# Substitutions in a minibinder against an ATP-cone domain-containing protein

The target was an ATP-cone domain-containing protein.

Target sequence: MRYKRFLPLVYTRNGKVEYDPGCIYRSLLRETDVSKGDALRVTKKVTRVLIKTNLSIITAPLIREVANVQLLKMGLERIRLQYTRLGMPKYDIKGLKEKYHDINEILREIGEWTLWEYDAVDELISKK

Starting binder sequence: NKKELEKEFEKQYKKYKKKKKAFKKANKEFIKAGVASEKFLQILLAFFESFAIMYLLIVALSLH

Predicted structure:
Amino acid sequence: MRYKRFLPLVYTRNGKVEYDPGCIYRSLLRETDVSKGDALRVTKKVTRVLIKTNLSIITAPLIREVANVQLLKMGLERIRLQYTRLGMPKYDIKGLKEKYHDINEILREIGEWTLWEYDAVDELISKK
Amino acid sequence: NKKELEKEFEKQYKKYKKKKKAFKKANKEFIKAGVASEKFLQILLAFFESFAIMYLLIVALSLH
């Protein structure tokens, strides 16, 4: 109960869910060549930053940008480059390619995610 | 200091709102046409940088 008061909710297209540091840990291992030890250290550092901000609502892209800062601070620049969003997250694009055959369908989904992300950022600004 | 961060936030927020409007217009044109234009792709790529800037400014302001 007290622990939940210090952790933000993650704003998703399906509603607000509890922050799960395991998601950061798994995404680092899936998307980069980082060691398990360093992935755990990054995950802990990201969580501490998020708690310190006292933000009640965050998004997965916000978490990723905080993680990129921690990777840079740790000198893990190659890992950061692998984890960086390239305008359109490679991980999300790969998933969309497996789901859709038509590039325009992929771009339509990306466009809807972008519209949602604008709304999410507006909510973060209003709630801070 | 916090006042300098607030000034930078307001500056970047103005740019962010302009990009948001441009994207909404471009996305409507894309949906209507059914095919992505080069202009739409350029606008889409520019958005992710603006999100990163806004997120990091929100975090920085929250840490002060």

All structures and effects on binding were computed predictions, not measurements.

## Val35Gly

Val35, in the loop between the binder's two helices, rested against target Asn104. Val35Gly was predicted to be roughly binding-neutral, and the starting design remained the template for further substitutions. Glycine only grazed Asn104, and binder Tyr55 lost its hydrogen bond to target Thr59, suggesting that neither contact mattered much.

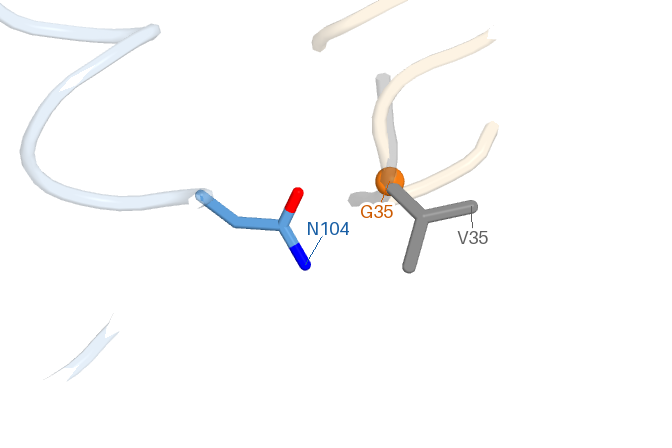
Val35Gly beside target Asn104, with the old side chain in gray, the new residue in orange and the target in blue. Each close-up shows one of several predicted models, with close polar atoms joined by dashes; the description keeps to bonds found in a majority of the models.

## Phe30Trp

Phe30, in the binder's first helix, lay against target Asn104, Leu107 and Arg108. As a result of Phe30Trp, predicted affinity fell sharply. The mutant could not be placed reliably on the target; the larger indole may have fitted poorly where a phenyl ring had sat.

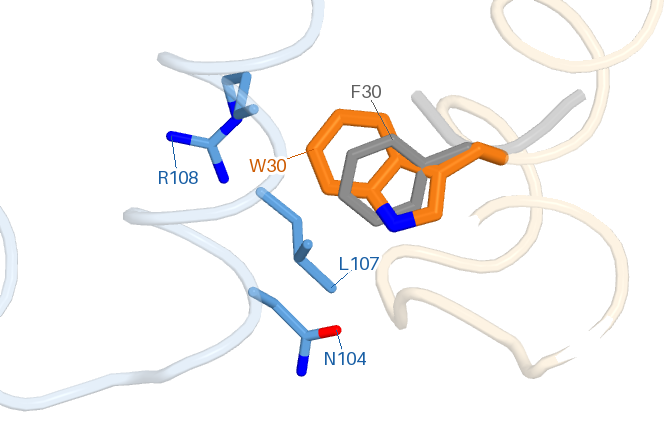
Phe30Trp laid onto the template's pose, with target Asn104, Leu107 and Arg108.

## Lys20Trp and Phe48Thr

Binder Lys20 touched target Tyr118 and formed a salt bridge with Asp122, while Phe48, in the second helix, met target Arg85, Gly87 and Met88. With Lys20Trp and Phe48Thr in place, the binder was predicted to fall far short of the template. No dependable pose emerged, and the cost of losing the charge pair could not be separated from that of losing the ring.

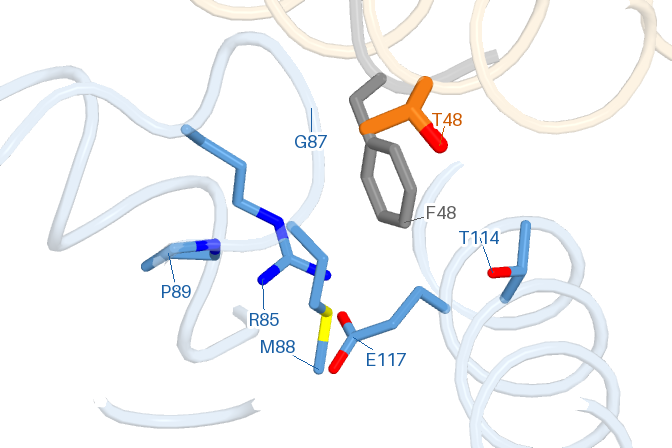
Phe48Thr near target Arg85, Gly87 and Met88.

## Phe9Ile and Met54Tyr

Phe9 in the first helix contacted target Ile125, and Met54 in the second only brushed target Val121 and Ile125. The modelled interface with Phe9Ile and Met54Tyr was far worse than the template's. Its geometry was uncertain, so no contacts were available to explain the loss or assign it to either substitution.

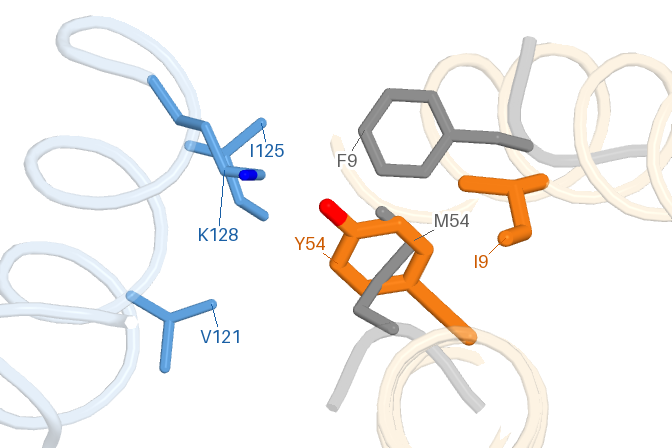
Met54Tyr and Phe9Ile near target Val121, Ile125 and Lys128.

## Val35Thr and Leu56Arg

Loop residue Val35 touched target Asn104, and Leu56 in the second helix lay against target Glu65 and Val69. With Val35Thr and Leu56Arg, the predicted association improved, and this mutant became the template.

Threonine kept the Asn104 contact, while arginine formed a salt bridge with Glu65. Binder Tyr55 gained contact with Glu65 but lost its hydrogen bond to target Thr59, and binder Ile58 reached target Leu124. Giving the carboxylate a positive partner was a plausible source of the gain, although neither substitution was tested alone.

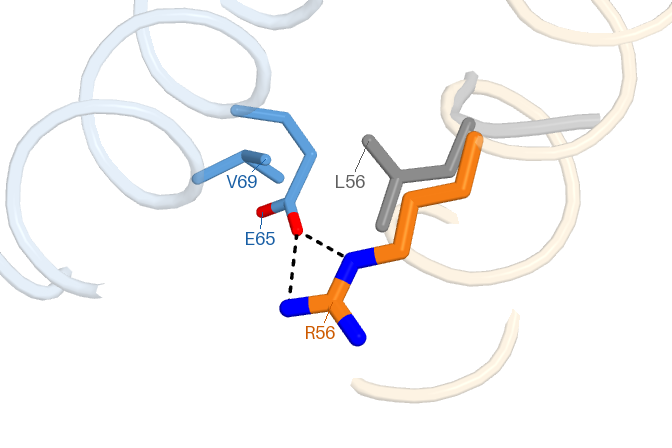
Leu56Arg with target Glu65 and Val69.

## Ile31Leu and Phe51Ala

Ile31 in the first helix touched target Arg108, and Phe51 in the second covered target Thr114, Glu117, Tyr118 and Val121. Ile31Leu with Phe51Ala was a predicted loss for binding. Leucine still met Arg108, but alanine reached only Tyr118, and binder Ser62 parted from target Leu55. A gap left by the very small alanine may have contributed, as may the altered branching at position 31.

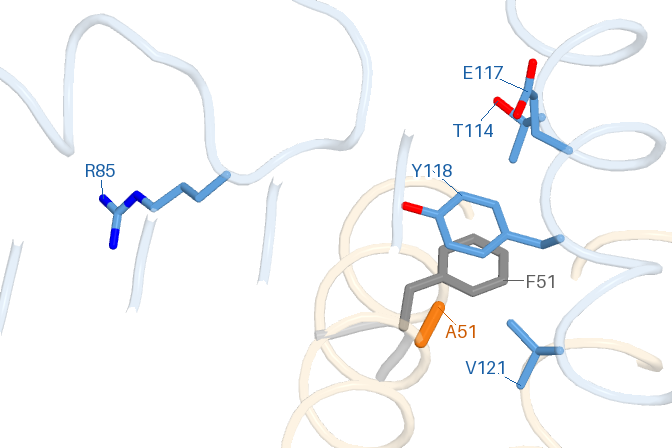
Phe51Ala facing target Thr114, Glu117, Tyr118 and Val121.

## Tyr55Asn

Tyr55, in the binder's second helix, sat among target Pro61, Leu62, Glu65, Val121 and Leu124 and hydrogen-bonded to Glu117. Tyr55Asn caused a steep decrease in predicted affinity. The mutant had no reliable placement, probably because asparagine was too short and polar to fill this largely nonpolar site.

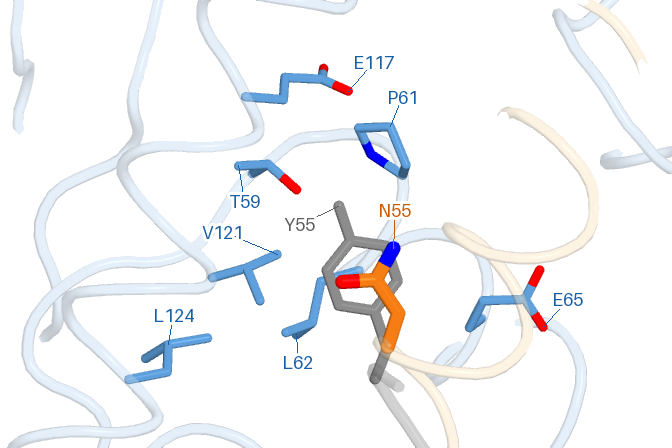
Tyr55Asn among target Pro61, Leu62, Glu65, Glu117, Val121 and Leu124.

## Tyr16Val and Leu44Lys

Tyr16 in the first helix lay on target Tyr118 and Val121 and hydrogen-bonded to the Tyr118 backbone; Leu44 in the second touched target Ile110. Carrying Tyr16Val and Leu44Lys, the binder was expected to underperform the template by a wide margin.

Valine retained only packing against Tyr118, and lysine scarcely reached target Leu107 and Ile110. Target Asp122 exchanged its salt bridge with binder Lys20 for a hydrogen bond with binder Tyr13, while binder Phe23 lost target Thr114 and Tyr118. Removing the phenol, placing a charge beside nonpolar residues, or both may have loosened the neighboring contacts.

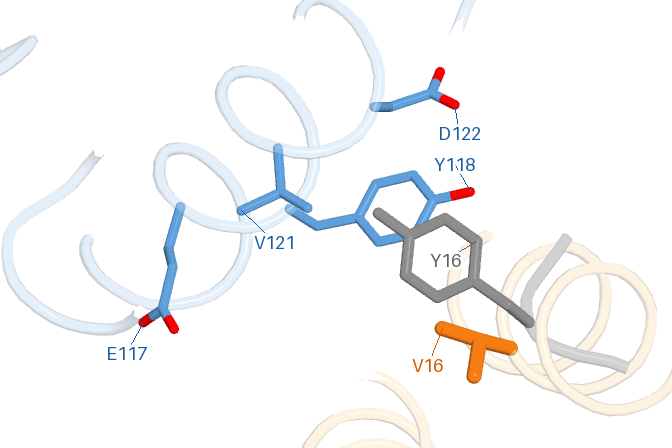
Tyr16Val beside target Tyr118, Val121 and Asp122.

## Phe51Asn

The ring of binder Phe51 spanned target Thr114, Glu117, Tyr118 and Val121. The computed interface with Phe51Asn was about equal to that of the template, which was retained. Asparagine merely skimmed target Pro61, Glu117 and Val121, and binder Lys24 lost target Leu115. However, binder Tyr13 and Lys19 gained hydrogen bonds to target Asp122 and Tyr118, respectively, and binder Leu44 reached target Thr114. These adjustments may have offset the missing ring.

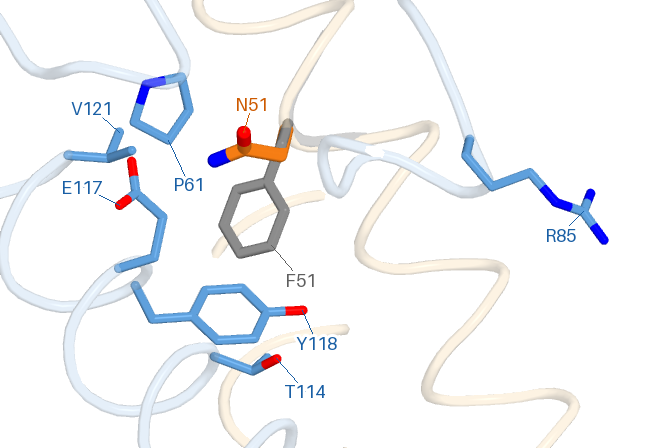
Phe51Asn with target Pro61, Thr114, Glu117, Tyr118 and Val121.

## Phe23Lys and Ala36Gln

Phe23 in the first helix lay over target Gly111, Thr114, Leu115 and Tyr118, and the backbone of loop residue Ala36 hydrogen-bonded to target Asn104. With Phe23Lys and Ala36Gln, the modelled association deteriorated severely. No trustworthy pose remained. Burying a charge in place of the ring was a likely penalty, though the loop substitution could also have contributed.

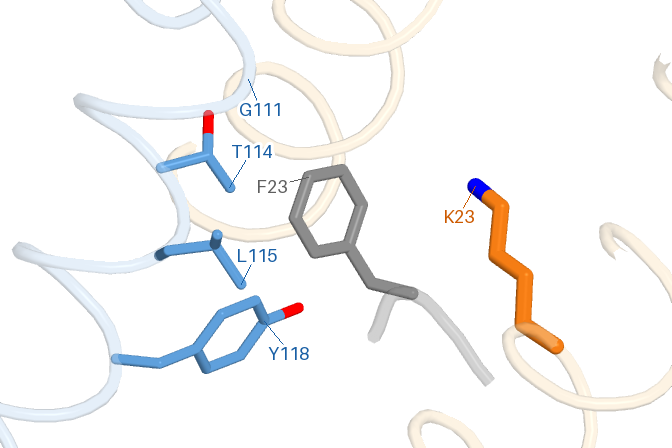
Phe23Lys laid onto the template's pose, with target Gly111, Thr114, Leu115 and Tyr118.

## Ala52Leu and Tyr55Asn

Binder Ala52 lightly touched target Glu65, and one turn along, Tyr55 bridged the target helices bearing Leu62 and Glu117. Ala52Leu with Tyr55Asn was a large predicted loss for binding. Leucine settled against Glu65, but asparagine kept only Leu62, and binder Phe51 shifted from target Thr114 and Tyr118 to Pro61. The added bulk at position 52 apparently could not make up for the tyrosine.

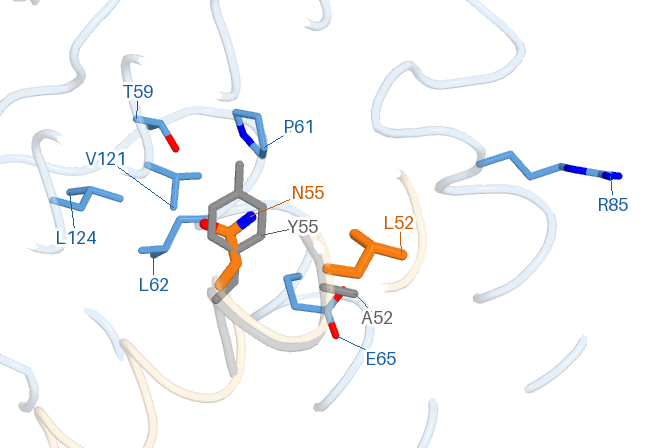
Tyr55Asn and Ala52Leu near target Pro61, Leu62 and Glu65.

## Phe30Trp and Thr35Phe

Binder Phe30 and Thr35 both touched target Asn104, with Phe30 also meeting target Leu107 and Arg108. As a result of Phe30Trp and Thr35Phe, predicted affinity decreased. Tryptophan lay on target Leu107 and Gly111, Phe35 found no lasting partner, and binder Ala36 lost its hydrogen bond. The bulkier pair seemed to have displaced the loop from Asn104.

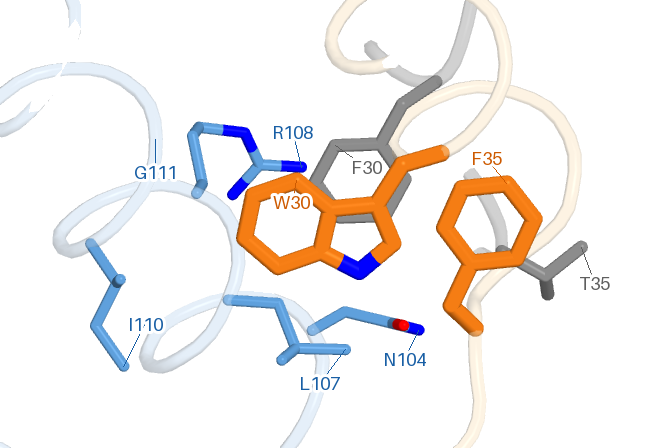
Phe30Trp and Thr35Phe with target Asn104, Leu107, Arg108 and Gly111.

## Ala36Asp

Ala36 linked the binder's loop to target Asn104 through a backbone hydrogen bond. With Ala36Asp in place, the binder was predicted to underperform the template. Both Asp36 and its neighbor Thr35 lost hold of Asn104, although binder Phe40 gained target Leu107. Aspartate may have altered the loop's position, which is one way a side chain can disrupt a backbone interaction.

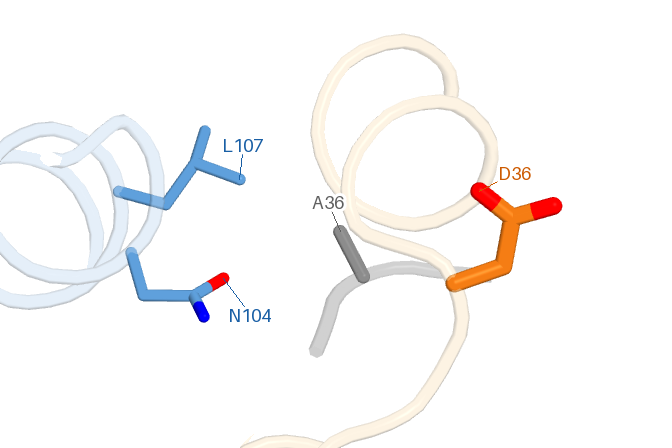
Ala36Asp near target Asn104 and Leu107.

## Phe23Leu

Binder Phe23 covered target Gly111, Thr114, Leu115 and Tyr118. The predicted interface with Phe23Leu was much poorer than the template's, and no pose could be assigned with confidence. Since leucine is also nonpolar, the shallow surface over Gly111 probably required the size or flatness of a ring.

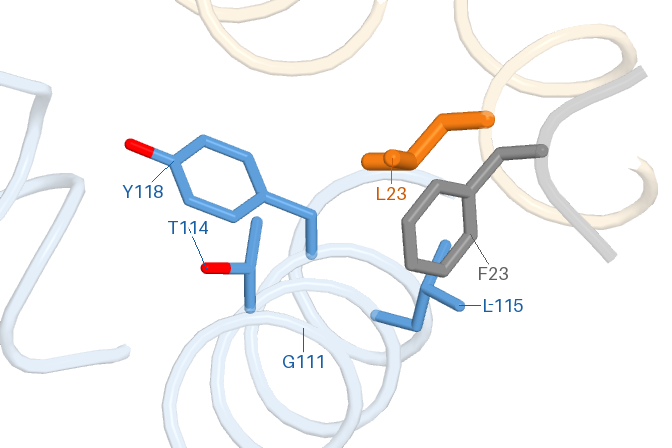
Phe23Leu against target Gly111, Thr114, Leu115 and Tyr118.

## Tyr55Lys

Binder Tyr55 combined a hydrogen bond to target Glu117 with packing that included target Pro61, Leu62 and Val121. With Tyr55Lys, the computed association deteriorated greatly, leaving the binding mode undefined. Although two target glutamates bordered the site, a flexible cation appeared unable to replace the aromatic packing.

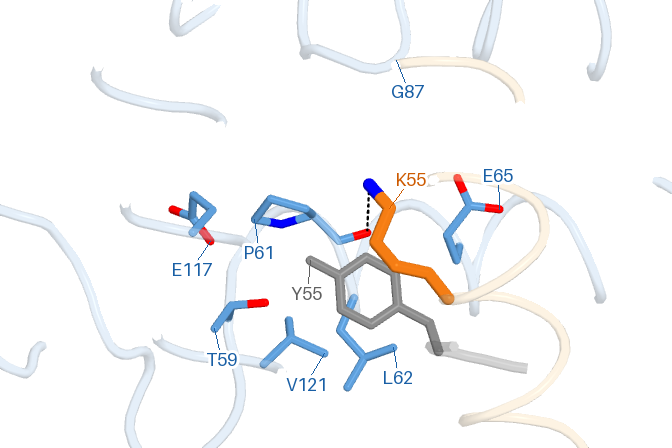
Tyr55Lys among target Pro61, Leu62, Glu65, Glu117 and Val121.

## Phe23Val

Binder Phe23 lay along the target helix from Gly111 to Tyr118. Phe23Val was a heavy loss for predicted binding. Again no credible pose was found. Valine, shorter than leucine and less favorable in a helix, presumably also failed to cover this surface.

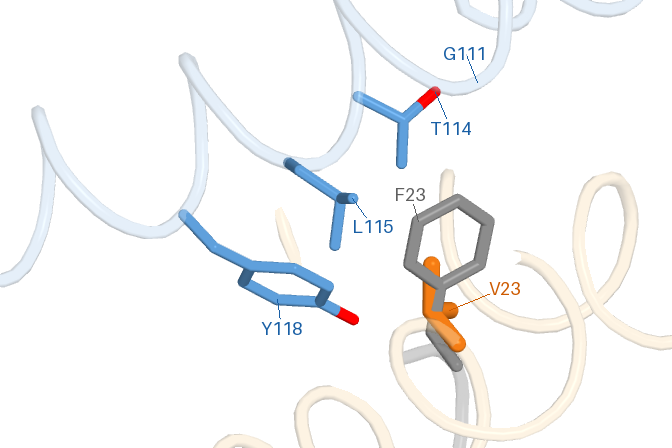
Phe23Val opposite target Gly111, Thr114, Leu115 and Tyr118.

## Phe47Ser

Phe47, in the binder's second helix, leaned on target Tyr118. As a result of Phe47Ser, predicted affinity increased, and the substitution was kept. Serine still touched Tyr118 and now hydrogen-bonded to it; binder Leu44 gained target Thr114, while binder Lys24 lost target Leu115. A small hydroxyl side chain probably complemented the tyrosine better than a bulky ring had.

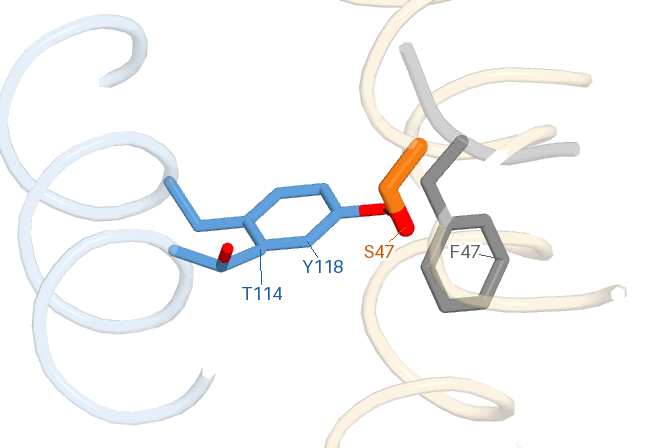
Phe47Ser with target Thr114 and Tyr118.

## The design with Val35Thr, Phe47Ser and Leu56Arg

The best design of the series carried these three substitutions. Its interface was modelled with confidence, and its predicted binding was far better than that of the starting design.

Final binder sequence: NKKELEKEFEKQYKKYKKKKKAFKKANKEFIKAGTASEKFLQILLASFESFAIMYRLIVALSLH

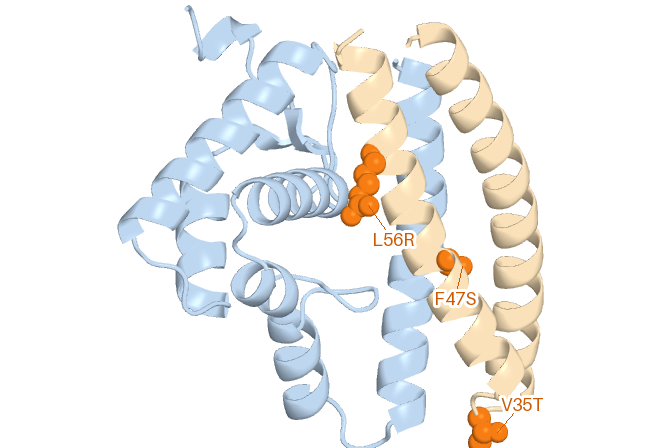
The whole final complex, with the target in pale blue, the binder in pale orange and the side chains from Val35Thr, Phe47Ser and Leu56Arg as orange spheres.

## What the target favored

The predictions favored two aromatic anchors on the binder: Phe23 over target Gly111 to Tyr118, and Tyr55 between target Leu62 and Val121, hydrogen-bonded to Glu117. Every mutant with an aliphatic, short polar or charged replacement at these positions fared far worse. Around the anchors, they favored matched polar partners, namely serine at position 47 for target Tyr118 and, on the evidence of a double mutant, arginine at position 56 for target Glu65.

Near target Asn104, the predictions favored keeping binder Phe30 and Ala36, and avoiding tryptophan at the former and aspartate at the latter. Position 35 tolerated glycine, and position 51 asparagine, despite the broad contacts of Phe51. Binder Phe9, Tyr16, Lys20, Leu44 and Phe48 were changed only in unfavorable double mutants, which supported retaining them but left their individual contributions unresolved.